# Design review: a nanobody against a bacterial polymerase beta nucleotidyltransferase domain-containing protein

The target is a bacterial polymerase beta nucleotidyltransferase domain-containing protein.

Target sequence: MNPEMTEQQDYSRFIRAWRERISAREKYLSDCRKRAYRQAQKAVSTLQKEYGIKKAFLFGSLLDKNRFTDRSDIDLAVEGLEKAALFEAIGRLSQLGQFHIDILPWEDCKHSLKKEILLNGKLIYENSR

Starting nanobody, numbered sequentially along the chain: QVQLVESGGSLVQPGGSLRLSCAASGRSFRLAAMGWFRQAPGKEREFVAAIFWFDDSINYADSAKGRFTLSRDNTKNTVYLQMNSLKPDDTAVYYCAALVYDTDDDDSVLEEYWGQGTQVTVSS

Predicted starting complex, target first:
């Protein structure tokens, strides 16, 4: 055993605690992110079956592990959802899991947001017919 | 590869102030935590202060509370240790330490880096 390592046990304990705190946070967020993905899939299936949508994109922090937190929303851009149904759909989807779901009508997205979603988002449903 | 470069160590009188900085440089990395340790002659290296990048939380050793302030530059990979009301007992080599992710490696591995140390001497 290196004598210098023995005398350094106190500061090594702090570095080890740093690693453990960071790793625990990452595991927790990874687990949250997996649950959010499953909720998003359920949400889109519900939108398909009950509201007859044409397309759904997932975007925002859920797709970027460096931005995702346990307070993140699930962001969906949805084509073909009637505006009169928007609040009912949000309410229905809020019951599917622990994450708040934001629905943005694709038809109302600004050009810059559409470009971002097409480049960095994920198409998770498209009506083939 | 990441390098940590400390600066700001100097000779100061008791009651004086000093500001240390530590800059991380290199390629393909992302900070997870940074902090300061110190080692006085004949003593073991001890913790001073640290900041975590994911929530900006800061921890201080009891000997630093109320006198030292750790901060970071939001636009750089740099931390600062503002040391006020310095005492002879603060005389030590101050080391910067960091845990970083290697982004070439999918950000899954935390690597430990240390600076060369900067000397702080508090003497009348």
């Amino acid at each position: 055993m290196n004598p210098e390592m023995t005398e350094q046990q106190d500061y090594s304990r702090f570095i080890r605690a740093w690693r453990e705190r960071i790793s625990a946070r990452e595991k927790y967020l990874s687990d949250c992110r997996k649950r959010a993905y499953r909720q998003a899939q359920k949400a889109v299936s519900t939108l398909q079956k009950e509201y007859g949508i044409k397309k759904a994109f997932l975007f925002g922090s859920l797709l970027d592990k460096n931005r995702f937190t346990d307070r993140s929303d699930i962001d969906l851009a949805v084509e073909g959802l009637e505006k009169a149904a928007l609040f009912e759909a949000i309410g229905r989807l809020s019951q599917l899991g622990q994450f708040h779901i934001d629905i943005l009508p694709w038809e109302d997205c600004k050009h810059s947001l559409k470009k971002e979603i097409l480049l960095n988002g994920k198409l998770i449903y498209e009506n083939s017919r | 590869q990441v390098q940590l470069v400390e600066s700001g160590g100097s000779l100061v009188q008791p009651g004086g102030s000093l500001r240390l900085s530590c800059a991380a440089s290199g390629r393909s990395f992302r900070l997870a935590a940074m902090g300061w340790f110190r080692q006085a002659p004949g003593k073991e290296r001890e913790f001073v202060a640290a900041i975590f990048w994911f929530d900006d939380s800061i921890n201080y050793a009891d000997s630093a509370k109320g006198r030292f302030t750790l901060s970071r530059d939001n636009t750089k990979n740099t931390v600062y240790l503002q040391m006020n009301s310095l005492k002879p007992d603060d005389t030590a080599v101050y080391y910067c330490a960091a845990l970083v992710y290697d982004t070439d490696d999918d950000d899954s591995v935390l690597e430990e880096y240390w600076g060369q140390g900067t000397q702080v001497t508090v003497s009348s």

All structures and binding effects here are computed estimates, not yet confirmed by experiment.

## 1. M34Q and F52A

In the binder, F52 of CDR2 rests against target W18, R21 and I22, while M34 of CDR1 only grazes target W18. If both changes are made, the binder is predicted to bind far worse than the starting design, which remains the incumbent. No reliable pose emerges. Losing the ring is a plausible cause, though M34Q may contribute.

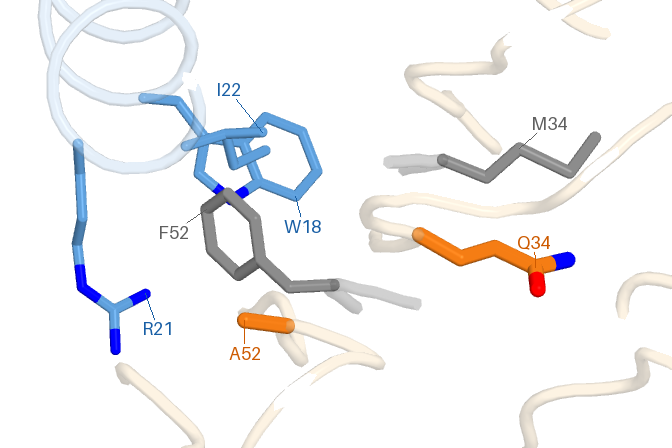
F52A and M34Q near target W18, R21 and I22, with old side chains gray, new ones orange and target residues blue. Throughout, dashed lines are the polar contacts of just the one model drawn; the description keeps to bonds found in a majority of the models.

## 2. D55W and E112K

Binder D55 and E112 form salt bridges with target R21 and R19, respectively. Carrying D55W and E112K, the variant is probably a far weaker binder than the incumbent. Its placement is uncertain, but removing both acids and adding a lysine likely suits these arginines poorly.

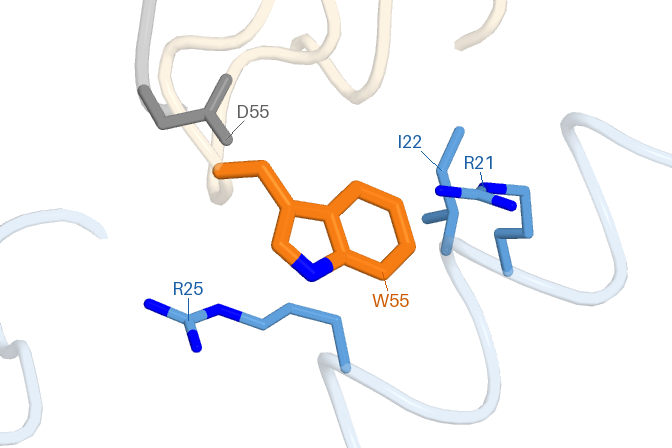
D55W with target R21, I22 and R25.

## 3. Y101N and D106E

In CDR3, Y101 touches and hydrogen-bonds to target E26, and D106 makes a backbone hydrogen bond with target K65. The short version for this pair: likely no change in binding, so neither is kept. N101 has no lasting contact, and E106 leans on target K65. The tyrosine's hydrogen bond may be dispensable, unless the changes offset each other.

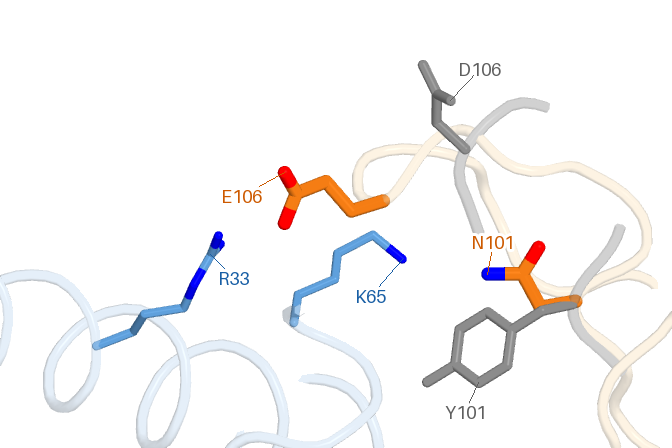
D106E and Y101N with target R33 and K65, the old binder overlaid on the new pose.

## 4. F52L and N59L

Binder F52 contacts target W18, R21 and I22, while binder N59 just brushes that arginine. If both become leucine, the binder is expected to bind worse, and the incumbent stays. There is no dependable pose to inspect. Leucine may substitute poorly for a flat ring, but N59L could also be responsible.

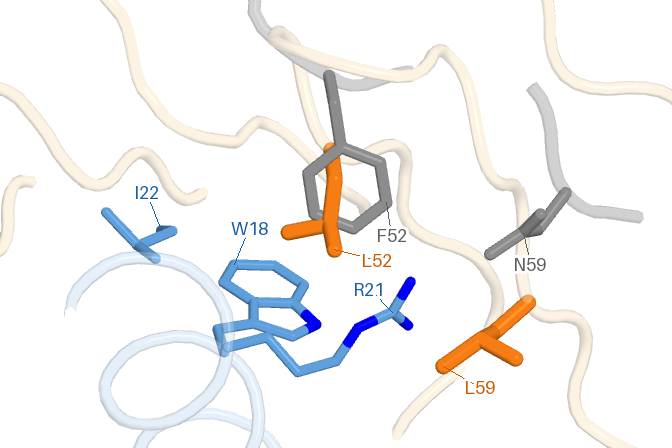
F52L and N59L with target W18, R21 and I22.

## 5. Y101F

This change removes the hydroxyl from binder Y101, which lies against target E26 and hydrogen-bonds to it. Carrying Y101F, the variant is probably a stronger binder, and it becomes the incumbent. F101 contacts target I22 and E26. Binder R30 gains a salt bridge to target E26, and binder L110 settles against target R19. Removing the hydroxyl may free the glutamate for a charged partner while preserving the ring's packing.

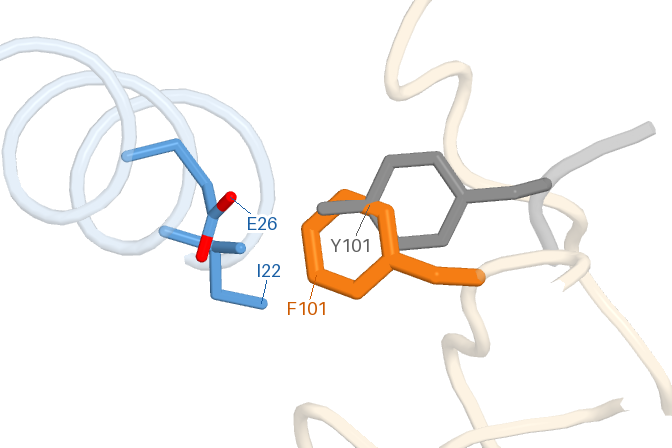
Y101F with target I22 and E26.

## 6. E112P

Binder E112, late in CDR3, pairs with the charge of target R19. The short version for E112P: likely far worse binding, and it is dropped. The complex cannot be modelled with confidence. Proline removes the charge and constrains the backbone, and either could explain the loss.

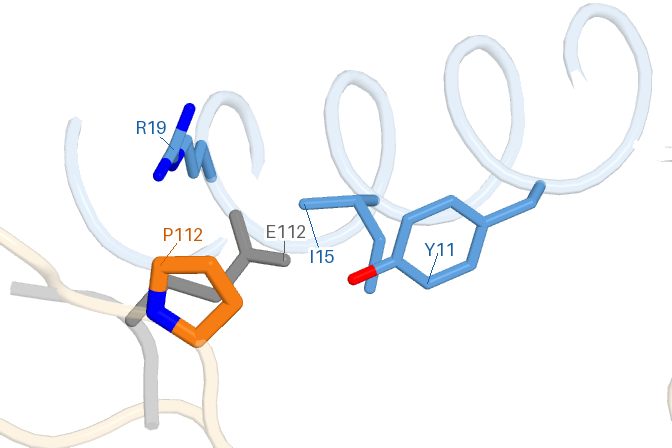
E112P with target Y11, I15 and R19.

## 7. F52T and S108V

Binder F52 sits against target W18, R21 and I22, and S108 in CDR3 hydrogen-bonds to target K65. If these changes are made, predicted binding is far worse, so the incumbent stands. No convincing pose results. Every variant lacking the F52 ring fares worse, which suggests it matters, although each also carries a second change.

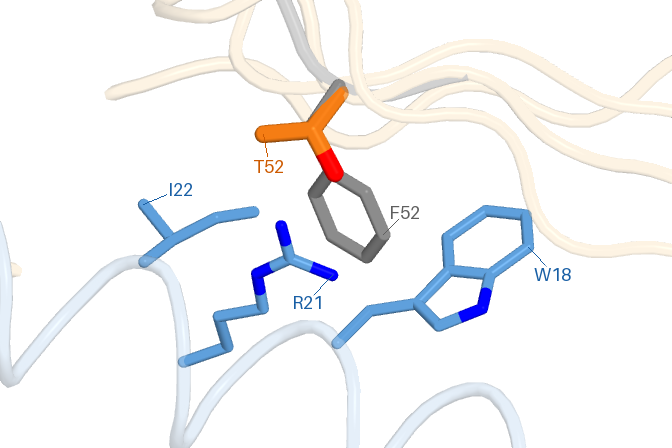
F52T with target W18, R21 and I22, the variant overlaid on the earlier design's pose.

## 8. M34Y

Binder M34 has only a glancing contact with target W18. Carrying M34Y, the variant is probably a weaker binder than the incumbent and is set aside. Y34 makes similarly little contact, and neighboring A33 loses its packing against target W18. Position 34 usually faces the nanobody's core, so a bulky ring may displace CDR1.

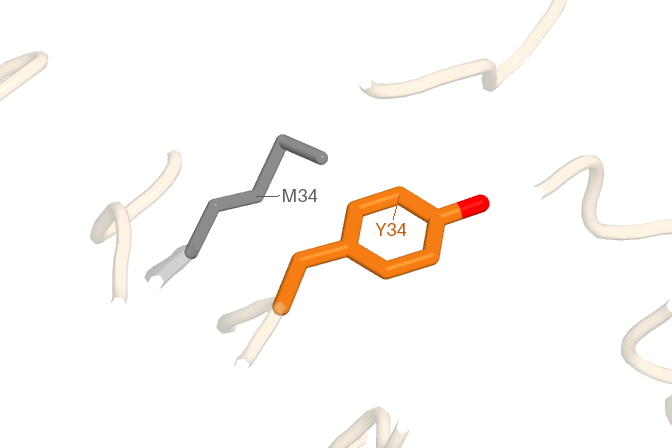
M34Y, with no target residue close enough to draw.

## 9. F54W and D106E

F54 in CDR2 lies across target R21, I22 and R25, while binder D106 now scarcely reaches target K65. The short version for this pair: likely better binding, and both enter the incumbent. W54 keeps the same partners, and E106 makes a backbone hydrogen bond with target K65. Binder E44 also no longer sits near the like charge of target D10. The broader ring may cover the arginines better, but neither change is tested alone.

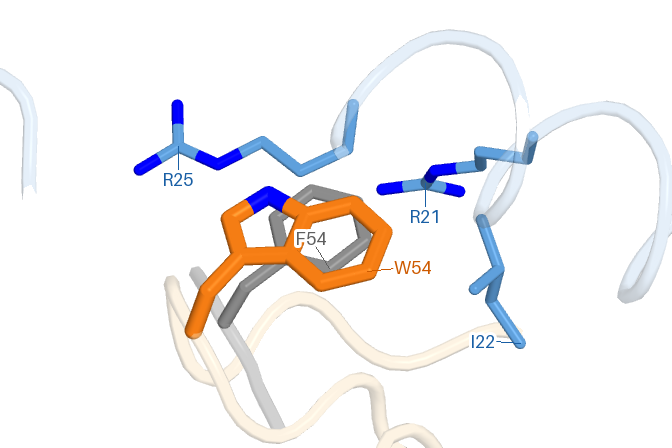
F54W with target R21, I22 and R25.

## 10. F101Y and E106R

Binder F101 touches target I22 and E26, and binder E106 has the backbone hydrogen bond with target K65. If both changes are made, the binder is predicted to bind worse, so neither is adopted. Those contacts persist, and new hydrogen bonds join binder Y101 to target E26 and binder N59 to target R21. However, binder D55, T103 and S108 lose their respective links to target R21, N66 and K65. The restored hydroxyl, or a positive charge near the target lysine, may be unfavorable.

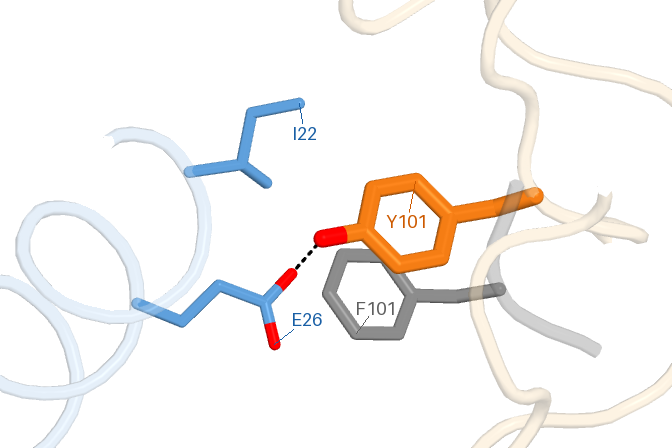
F101Y with target I22 and E26.

## 11. S57T

S57 in CDR2 hydrogen-bonds to target R21. Carrying S57T, the variant probably binds about as well as the incumbent, which stays. T57 has no persistent contact, and binder E44 and S108 lose their contacts with target E7 and K65, respectively. These interactions appear to contribute little.

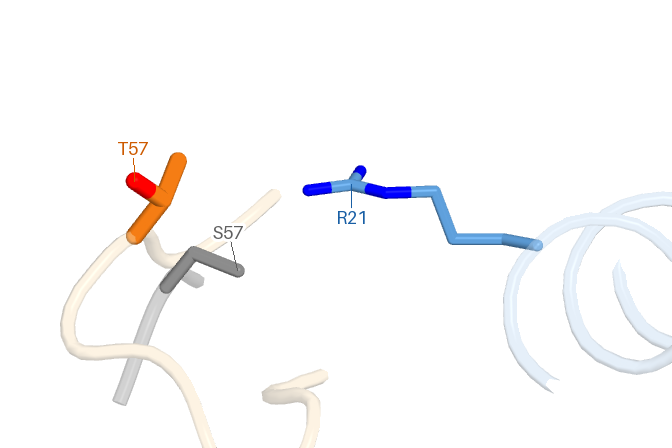
S57T with target R21.

## 12. A33V and V100A

A33 in CDR1 rests on target W18, while V100 in CDR3 has no consistent target contact. The short version for these changes: likely better binding, and both carry forward. V33 reaches target W18 and I22, binder F52 gives up its contact with that isoleucine, and A100 remains unengaged. Valine plausibly fills a small hydrophobic gap, though V100A could act through loop shape.

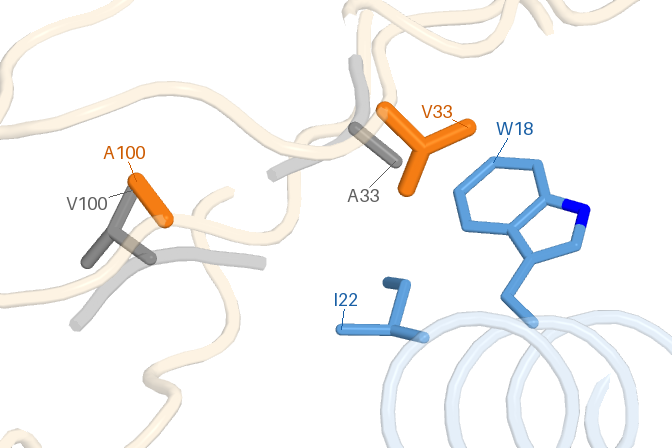
A33V and V100A with target W18 and I22.

## 13. R30Q and E112Q

Binder R30 forms a salt bridge with target E26 and both touches and hydrogen-bonds to target N66. Binder E112 pairs with target R19. If both become glutamine, binding is expected to worsen, and the incumbent holds. Q30 merely skims target N66, Q112 skims target I15 and R19, and binder T103 loses target N66. Neutral amides apparently cannot replace the charge pairs, though each pair's share is unresolved.

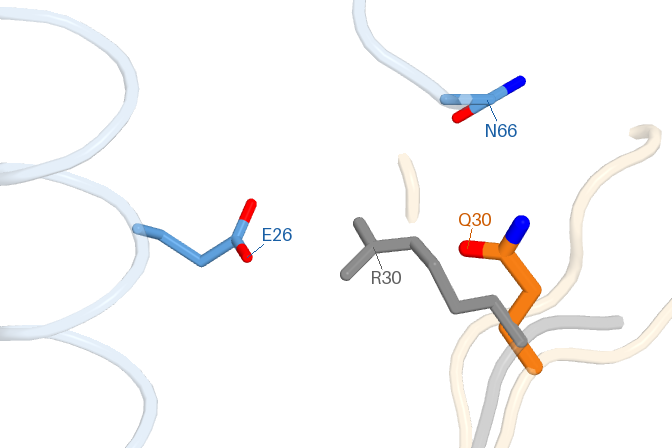
R30Q with target E26 and N66.

## 14. S57F

This change puts a ring in place of binder S57, a hydrogen-bond partner of target R21. Carrying S57F, the variant is probably much the same binder as the incumbent and is not kept. F57 finds no stable contact, while binder F52 regains target I22. As with threonine, the serine's bond looks optional.

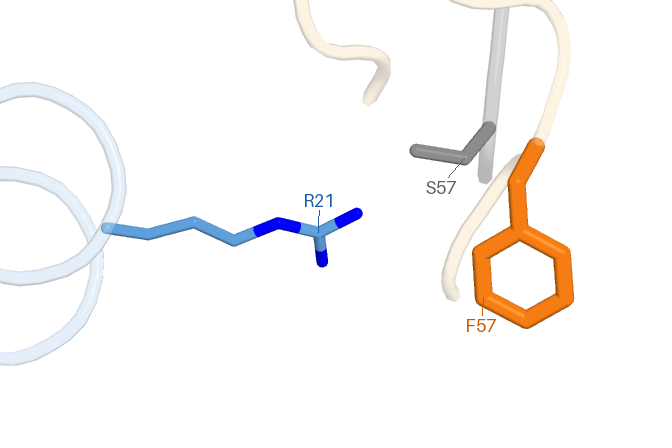
S57F with target R21.

## 15. V33Y

Binder V33 nestles against target W18 and I22. The short version for V33Y: likely far worse binding, so valine stays. Y33 keeps both partners and adds packing and a hydrogen bond with target R21. Yet binder F52 loses target W18, binder W54 loses target R21, and binder E106 loses its bond to target K65. Tyrosine probably overfills the space and displaces its neighbors.

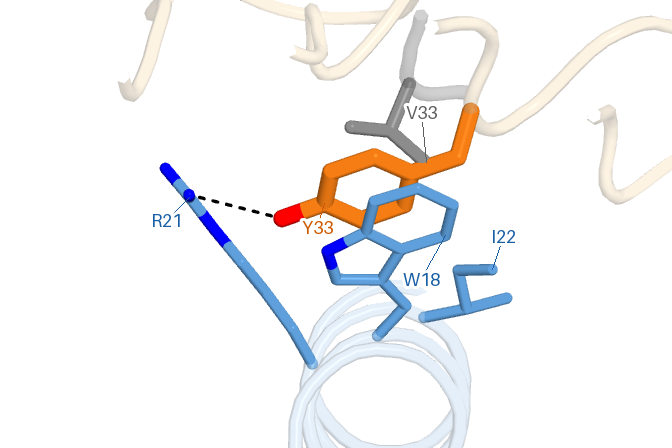
V33Y with target W18, R21 and I22.

## 16. W53F

W53 in CDR2 has no sustained contact with the target. If W53F is made, the binder is predicted to bind about equally well, leaving the incumbent in place. F53 is likewise unengaged. The salt bridge between binder D55 and target R21 disappears, suggesting that it is not essential.

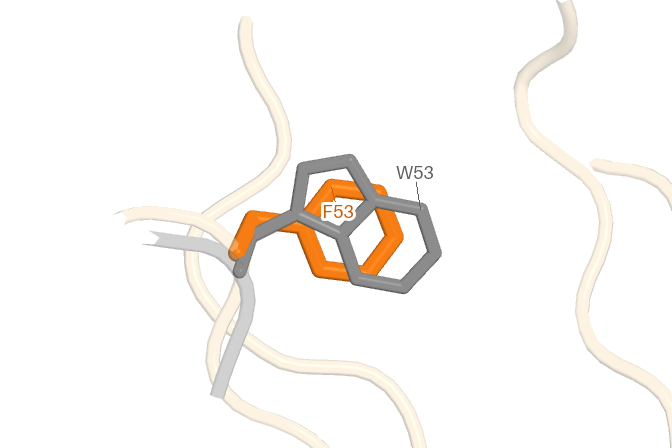
W53F, with no target residue close enough to draw.

## The final design and what the target wants

The best design carries A33V, F54W, V100A, Y101F and D106E. It is predicted to bind far better than the start, with moderate confidence in the modelled interface.

Final sequence: QVQLVESGGSLVQPGGSLRLSCAASGRSFRLAVMGWFRQAPGKEREFVAAIFWWDDSINYADSAKGRFTLSRDNTKNTVYLQMNSLKPDDTAVYYCAALAFDTDDEDSVLEEYWGQGTQVTVSS

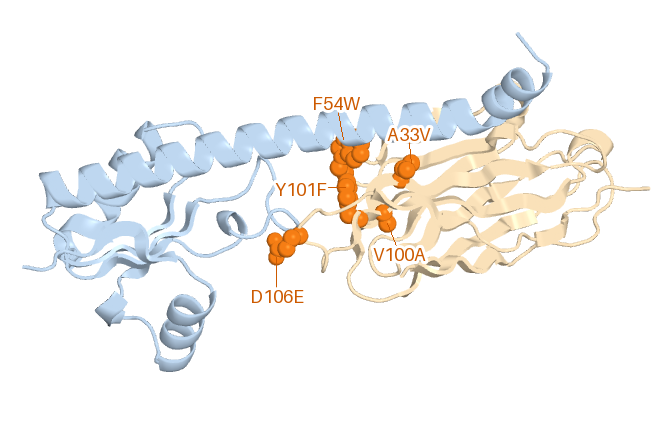
The whole final complex, with the target pale blue, the binder pale orange and side chains that differ from the start as orange spheres.

The predictions favor hydrophobic cover along the target's helical face. Binder framework residues F37, R45, F47 and W114 together meet target Y11, F14, I15 and W18, and binder L99 and L110 lie against target R19 and I22, although none of these positions is varied. Around target W18 and I22, the favored binder has a compact valine at 33 and an aromatic F52. It also has tryptophan at 54 across target R21 and R25, and phenylalanine rather than tyrosine at 101.

Complementary charges are favored beside this patch, with binder R30 facing target E26 and binder E112 facing target R19. Binder positions 53 and 57 tolerate the changes tried. The predictions argue against tyrosine at 33 or 34 and proline at 112. Paired changes also caution against removing the F52 ring, giving up the charges at 30 and 112, or placing arginine at 106 beside target K65.